Mutating a nanobody against a DUF1027 domain-containing protein

The target is a DUF1027 domain-containing protein from the Terrabacteria group.

Target sequence: MIIETEVGSFEIVKNYRDAFDITKFVERYVDVAFDRYTYIVGDMASDILRLRGFSQDPKGVNGYKKIPDYINESCNHNCPFYVLKRIKKEQVKV

Starting nanobody, numbered sequentially along the chain: QVQLQESGGGLVQAGGSLRLSCAASGNRLSKFSNGWYRQAPGKERELVAGIRRKGETNYADSVKGRFTISRDNAKNTVYLQMNSLKPEDTAVYYCAVTPLLRTSSGSEYTYWGQGTQVTVSS

All structures and outcomes here are model predictions, untested by experiment.

The first mutant changes the binder's Arg53 to Lys, Pro99 to Val, Leu100 to His and Tyr111 to Phe. The predicted interface is far less stable, with no reliable placement on the target. Arg53, in CDR2, had a salt bridge to target Asp31. In CDR3, Pro99 and Leu100 lay against target Ile22, and Tyr111 hydrogen-bonded to target Thr23. Polar histidine may suit that greasy patch poorly, but the four effects cannot be separated.

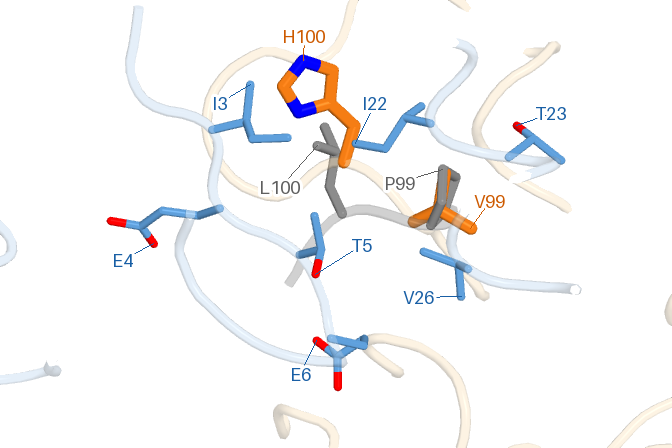
Pro99 to Val and Leu100 to His near target Ile3, Glu6, Ile22, Thr23 and Val26, with old side chains gray, new ones orange and target residues blue. Dashes in these pictures mark polar contacts in a single prediction; the discussion ignores those that don't recur across predictions.

With Ser33 to Phe in CDR1 and Tyr111 to Ser, predicted recognition of the target is better. Phe33 rests against target Glu6 as the serine did, plausibly covering more of it, while Ser111 gives up the hydrogen bond to target Thr23. The binder's Arg52 and Leu101 also gain packing on target Glu6 and Thr5, respectively. Both mutations are carried forward.

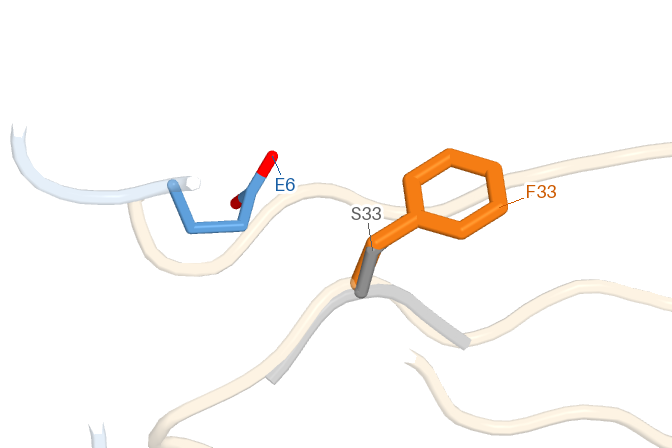
Ser33 to Phe beside target Glu6.

Relative to the best design so far, Lys54 to Arg with Pro99 to Tyr makes a poorer predicted binder. Arg54 turns glancing contacts with target Asp31 and Asp35 into salt bridges. Tyr99, however, keeps only the packing on target Ile22 and Thr23, losing Val26 and the backbone hydrogen bond to Glu6. The binder shifts, bringing its Arg52 near the like charge of target Lys89. The new salt bridges apparently cannot pay for this.

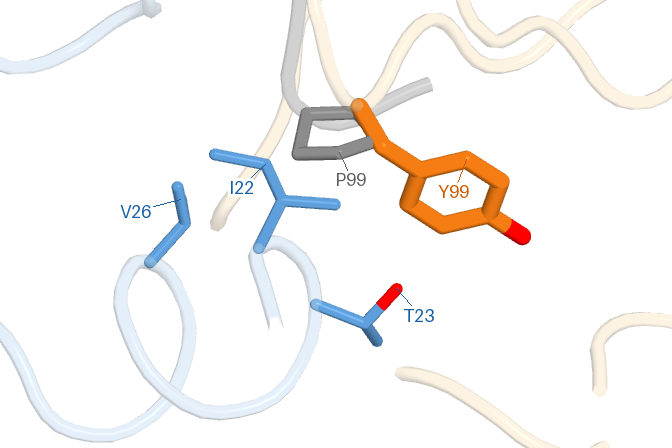
Pro99 to Tyr with target Ile22, Thr23 and Val26.

For Phe32 to Pro, Arg52 to Ala, Pro99 to Arg and Leu100 to Phe, the computed call is far worse. The model cannot settle on a complex. Phe32 had covered Thr23, Val26 and Glu27 on the target's helix, and alanine cannot replace the salt bridge from Arg52 to target Glu6. Arg99 also brings a charge to a largely nonpolar site, so there are several plausible culprits.

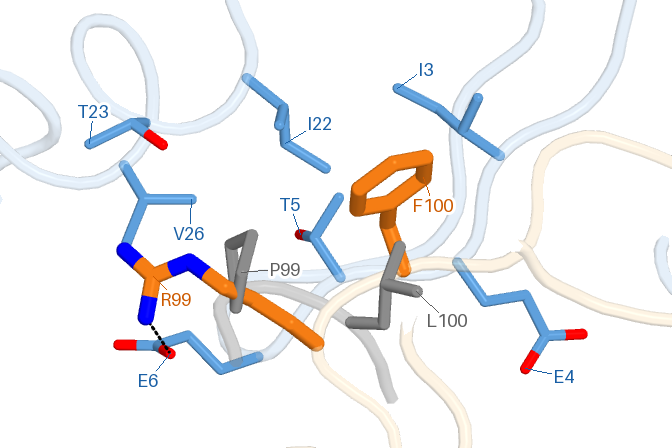
Pro99 to Arg and Leu100 to Phe near target Ile3, Glu6, Ile22 and Val26.

Under Thr98 to Val and Leu101 to Met, both in CDR3, predicted binding is far worse, and no dependable pose emerges. Thr98 only grazed target Glu6, whereas Leu101 packed on target Glu4 and Thr5 and paired its backbone with Glu4. Flexible methionine might support that pairing less well, but the contacts do not really explain why such mild changes cost so much.

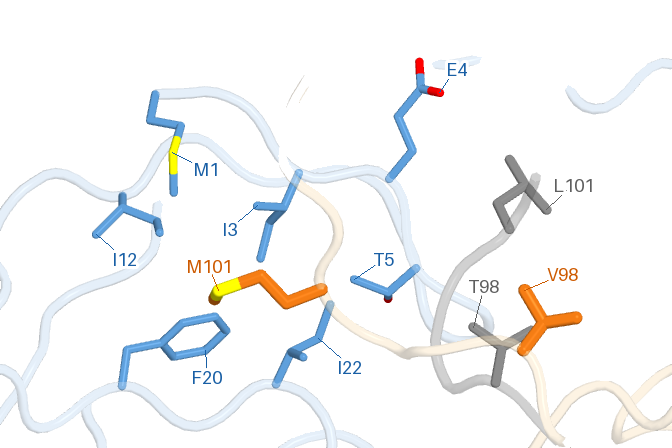
Leu101 to Met and Thr98 to Val, overlaid on the earlier pose, near target Ile3, Glu4, Thr5 and Ile22.

The interface after Asn27 to Ser and Lys31 to Tyr is predicted to be more stable. Both CDR1 residues had only brushed the target. Now Ser27 hydrogen-bonds to target Glu27 and Tyr31 packs against it. A hydroxyl for the carboxylate and a ring for the rest of the side chain seem a good match, though the credit is shared. This becomes the best design so far.

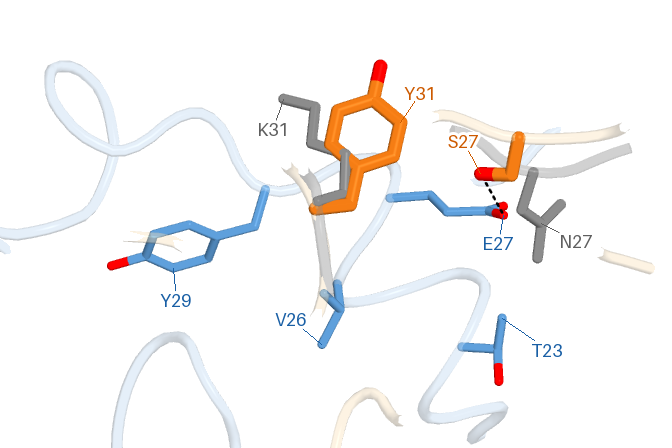
Lys31 to Tyr and Asn27 to Ser with target Thr23, Val26, Glu27 and Tyr29.

In the mutant with Tyr109 to Leu and Ser111 to Trp, modelled recognition is poorer. Leu109 packs on target Ile22 as the tyrosine did, and Trp111 reaches target Thr23, where serine had no lasting contact. That looks like a gain, so the contacts leave the result unexplained. The pair is not kept here.

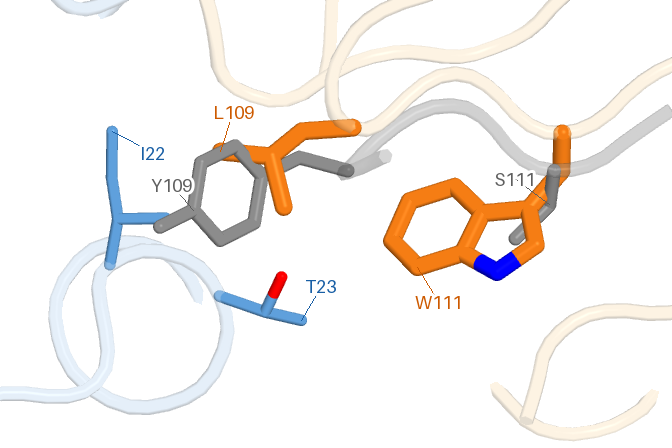
Tyr109 to Leu and Ser111 to Trp beside target Ile22 and Thr23.

Tyr31 to His with Phe33 to Ala gives a weaker predicted binder than the best design so far. His31 still touches target Glu27 and Ala33 still touches target Glu6, but the smaller side chains presumably bury less of each. The binder's Lys54 also loses a salt bridge to target Asp35.

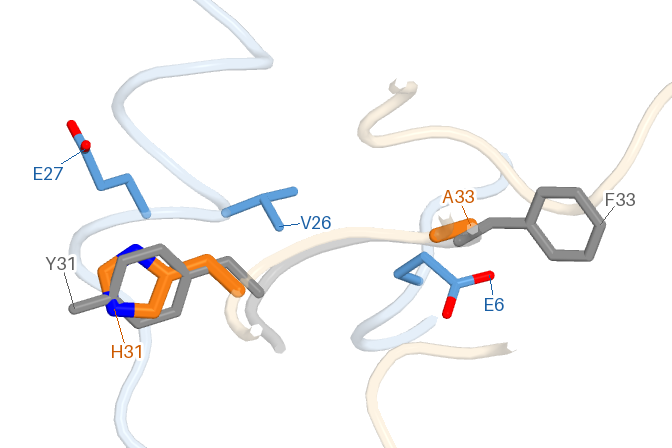
Tyr31 to His and Phe33 to Ala with target Glu6, Val26 and Glu27.

For Phe32 to Leu, Leu100 to Asn, Leu101 to Ile and Arg102 to Gly, the model's call is worse. Leu32 loses the ring's packing on the target helix, and polar Asn100 merely skims target Ile22. Ile101 keeps its packing on target Glu4 and Thr5 and adds Val92, but loses the backbone hydrogen bond to Glu4. Gly102 forfeits the salt bridge to that same glutamate. The interface thins in several places at once.

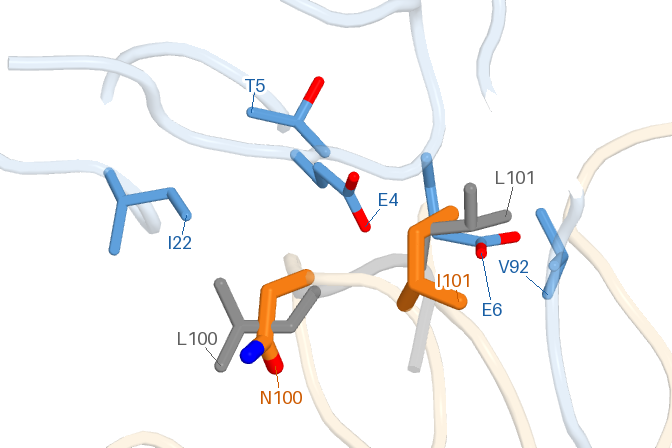
Leu101 to Ile and Leu100 to Asn with target Glu4, Thr5, Glu6, Ile22 and Val92.

Under Ser27 to Ala, Arg53 to Lys, Pro99 to Ile and Leu101 to Ile, computed binding is far worse, leaving no trustworthy complex. Alanine removes the hydroxyl that engaged target Glu27. Arg53 had bridged to target Asp31 while hydrogen-bonding to the backbone of target Val26 and Tyr29, a network that lysine's single amino group is unlikely to reproduce. The isoleucines also put branched side chains at two positions that paired with the target's backbone.

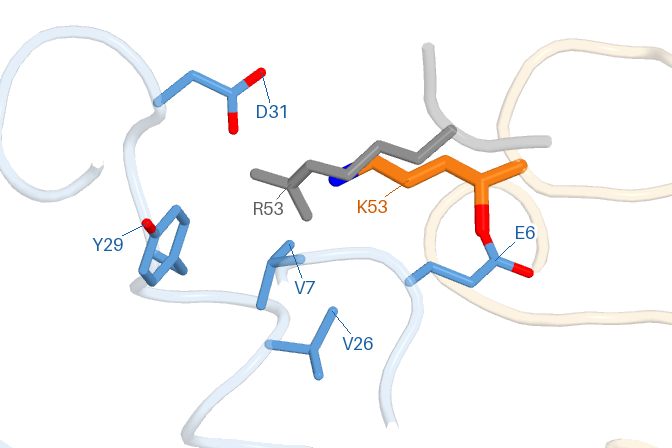
Arg53 to Lys with target Glu6, Val7, Val26, Tyr29 and Asp31.

After Phe33 to Met, Arg53 to Leu, Pro99 to Asn and Arg102 to Pro, the modelled interface is far less stable, and the binder's position is unresolved. Neither arginine's salt bridge, to target Asp31 or Glu4, can survive these replacements. The ring over target Glu6 goes too, and a polar amide replaces the proline that lay against target Ile22 and Val26.

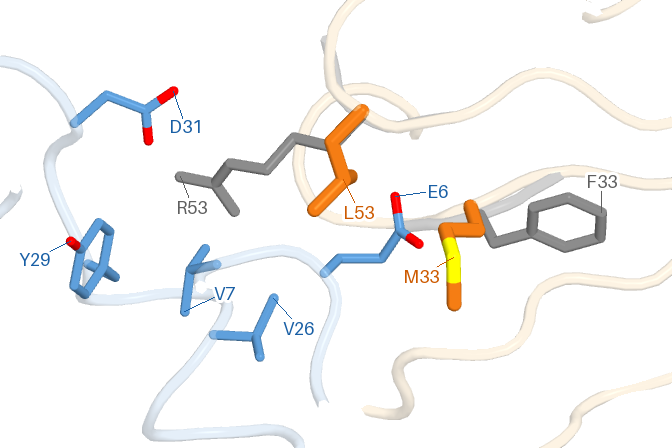
Arg53 to Leu and Phe33 to Met, overlaid on the earlier pose, near target Glu6, Val7, Tyr29 and Asp31.

With just Pro99 to Ser and Arg102 to Phe, predicted recognition is far poorer, again without a credible pose. Serine offers neither proline's rigidity nor its nonpolar surface for target Ile22, Thr23 and Val26. Phenylalanine cannot pair with the charge of target Glu4. Either loss could loosen CDR3.

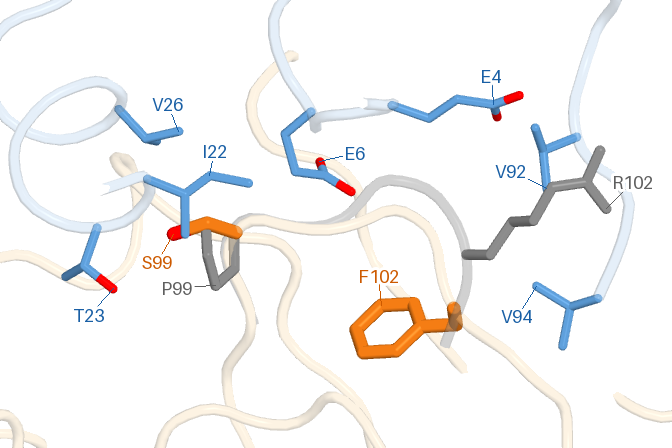
Pro99 to Ser and Arg102 to Phe near target Glu4, Glu6, Ile22, Thr23 and Val26.

Together, Thr98 to Leu, Glu108 to Ser, Tyr109 to Leu and Ser111 to Trp make a better predicted binder than the best design so far. Trp111 packs on target Thr23, Leu109 only skims the helix, Leu98 grazes target Val94, and position 108 makes no lasting contact before or after. Elsewhere, the binder's Phe33 gains target Val94, and its Arg52 gains target Gln91 and the backbone of Val92. In exchange, Phe32 leaves target Thr23, and Pro99 loses its packing on target Ile22 and its hydrogen bond to Glu6.

Leu109 and Trp111 fared worse on their own in this background, so the difference lies with Leu98, Ser108 or both. They may reshape CDR3, and removing a glutamate may help near an acidic target. All four mutations are carried forward.

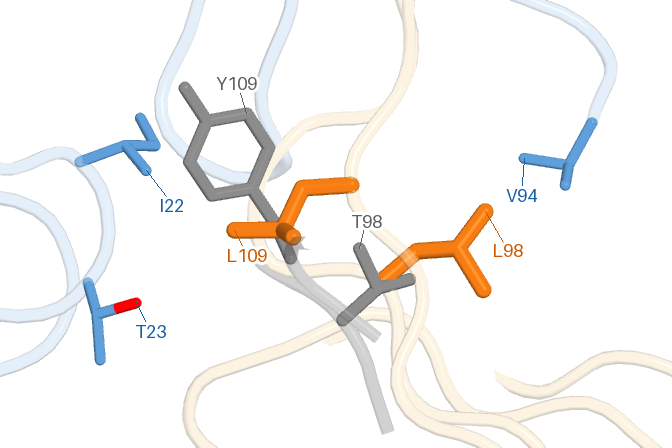
Tyr109 to Leu and Thr98 to Leu with target Ile22, Thr23 and Val94.

For Tyr31 to His, Arg52 to Lys, Arg102 to Asn and Ser104 to Tyr, the predicted verdict is far worse, with no convincing arrangement of the pair. Ser104 had hydrogen-bonded to the backbone of target Ile2, where a tyrosine may be too bulky. Asn102 lacks the charge for target Glu4, Lys52 may not span target Glu6 and Val92 as arginine did, and His31 offers target Glu27 a smaller ring.

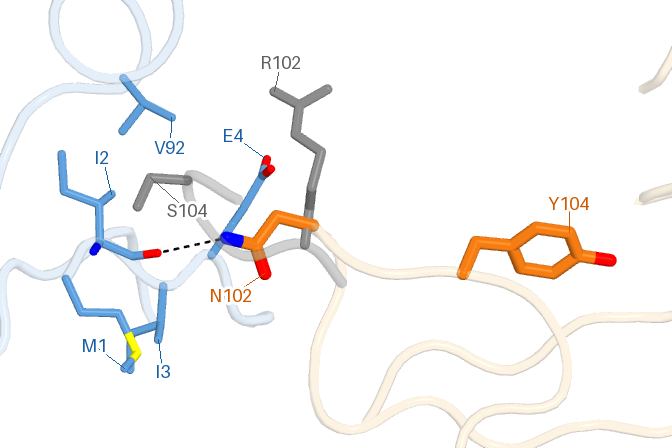
Arg102 to Asn and Ser104 to Tyr near target Met1, Ile2, Ile3, Glu4 and Val92.

Under Phe33 to Leu and Arg102 to Tyr, binding is expected to be far worse, and the model finds no firm pose. Phe33 had packed on both target Glu6 and Val94, which leucine may cover less well. Arg102 had held target Glu4 through a backbone hydrogen bond, packing and a salt bridge. Like every replacement tried there, tyrosine removes the positive charge.

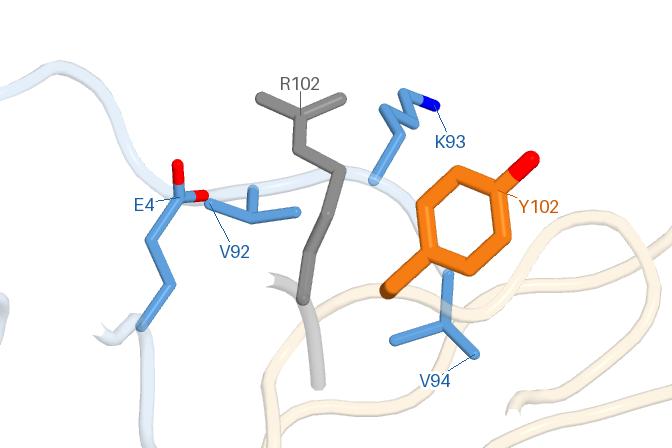
Arg102 to Tyr, overlaid on the earlier pose, near target Glu4, Val92, Lys93 and Val94.

The interface after Tyr31 to Lys, Leu98 to Thr, Pro99 to Val and Ser108 to Pro is predicted to be far less stable, too uncertain to place. Lys31 gives up the ring on target Glu27. The other three positions had little or no contact with the target, which suggests they matter through the shape of CDR3. Removing one proline and adding another could readily alter that.

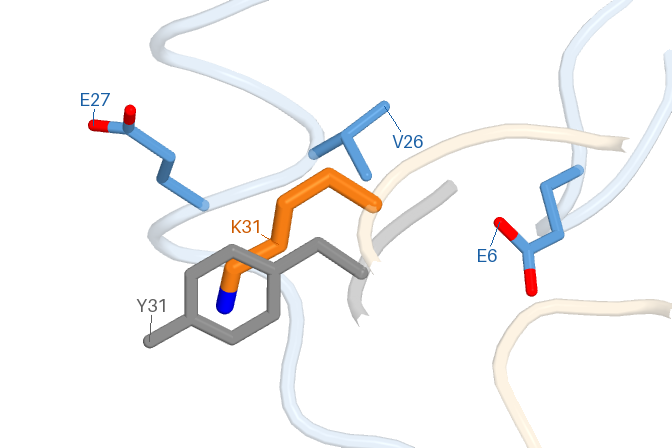
Tyr31 to Lys with target Glu6, Val26 and Glu27.

In the mutant with Phe32 to Leu, Arg52 to Ile, Arg53 to Tyr and Thr103 to Val, computed recognition is far poorer, and no clear binding mode remains. Both CDR2 arginines go, and with them the salt bridges to target Glu6 and Asp31. That seems the likeliest cause, although the packing of Phe32 on target Val26 and Glu27, and of Thr103 on target Met1, may suffer too.

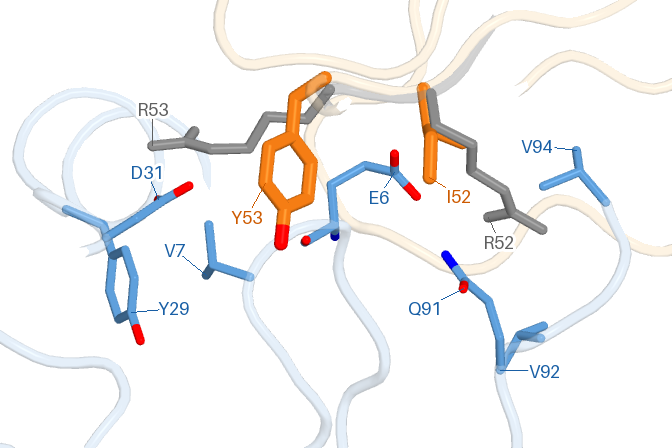
Arg53 to Tyr and Arg52 to Ile, overlaid on the earlier pose, near target Glu6, Val7, Asp31 and Val92.

Against the best design so far, Arg52 to Trp with Glu56 to Ser gives a far poorer predicted binder, which the model cannot dock with confidence. Glu56 only brushed target Gln91, so suspicion falls on position 52. Tryptophan is bulky and uncharged, and cannot keep the salt bridge to target Glu6.

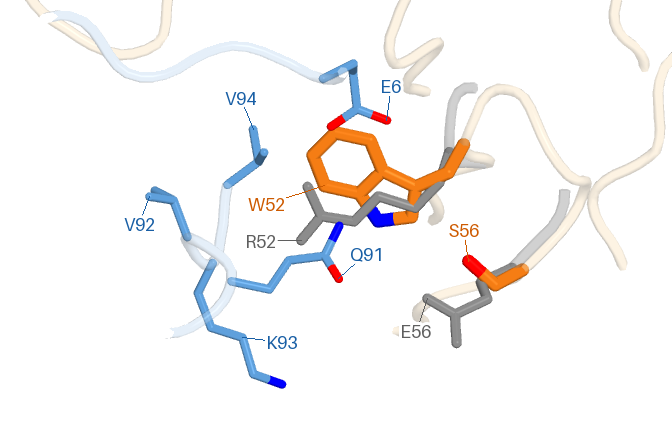
Arg52 to Trp and Glu56 to Ser, overlaid on the earlier pose, near target Glu6, Gln91, Val92 and Val94.

The best design overall carries Asn27 to Ser, Lys31 to Tyr, Ser33 to Phe, Thr98 to Leu, Glu108 to Ser, Tyr109 to Leu and Tyr111 to Trp. It is predicted to bind far better than the starting nanobody, with a confidently modelled interface.

Final sequence: QVQLQESGGGLVQAGGSLRLSCAASGSRLSYFFNGWYRQAPGKERELVAGIRRKGETNYADSVKGRFTISRDNAKNTVYLQMNSLKPEDTAVYYCAVLPLLRTSSGSSLTWWGQGTQVTVSS

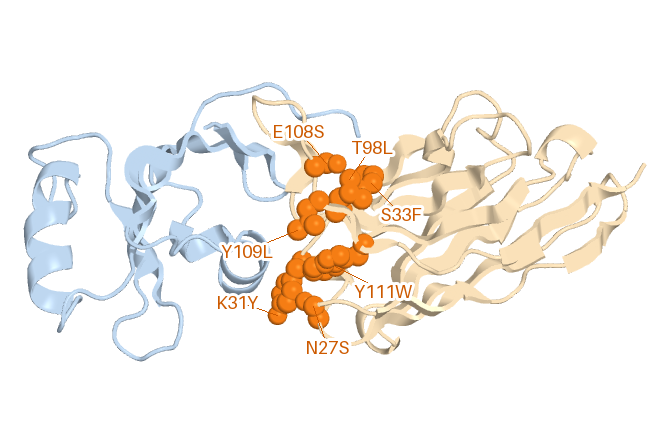
The final complex, with the target pale blue, the binder pale orange and side chains that differ from the start as orange spheres.

The predictions favor a binder that meets this target's acidic residues with positive charge: Arg52 for target Glu6, Arg53 for Asp31, Arg102 for Glu4 and Lys54 for Asp35. The three arginines also pack and form hydrogen bonds, and every mutant replacing one fared worse, even with lysine at 52 or 53. In CDR1, the predictions favor a small hydrogen-bond donor at 27 and aromatic rings at 31 to 33, covering target Glu27, Val26, Glu6 and Val94.

In CDR3, they favor backbone pairing with the target's N-terminal strand: Leu101 and Arg102 with target Glu4, and a small Ser104 with target Ile2. Leu100 supplies nonpolar packing on target Ile3. Trp111 on target Thr23 and Leu109 are favored only in company with Leu98 and Ser108. Pro99 is best kept, perhaps for loop shape, since no mutant replacing it improved. The changes to avoid are stripping the arginines, shrinking the CDR1 rings, making position 100 polar and crowding the strand pairing. Because every mutation came with others, these preferences are inferred from combinations.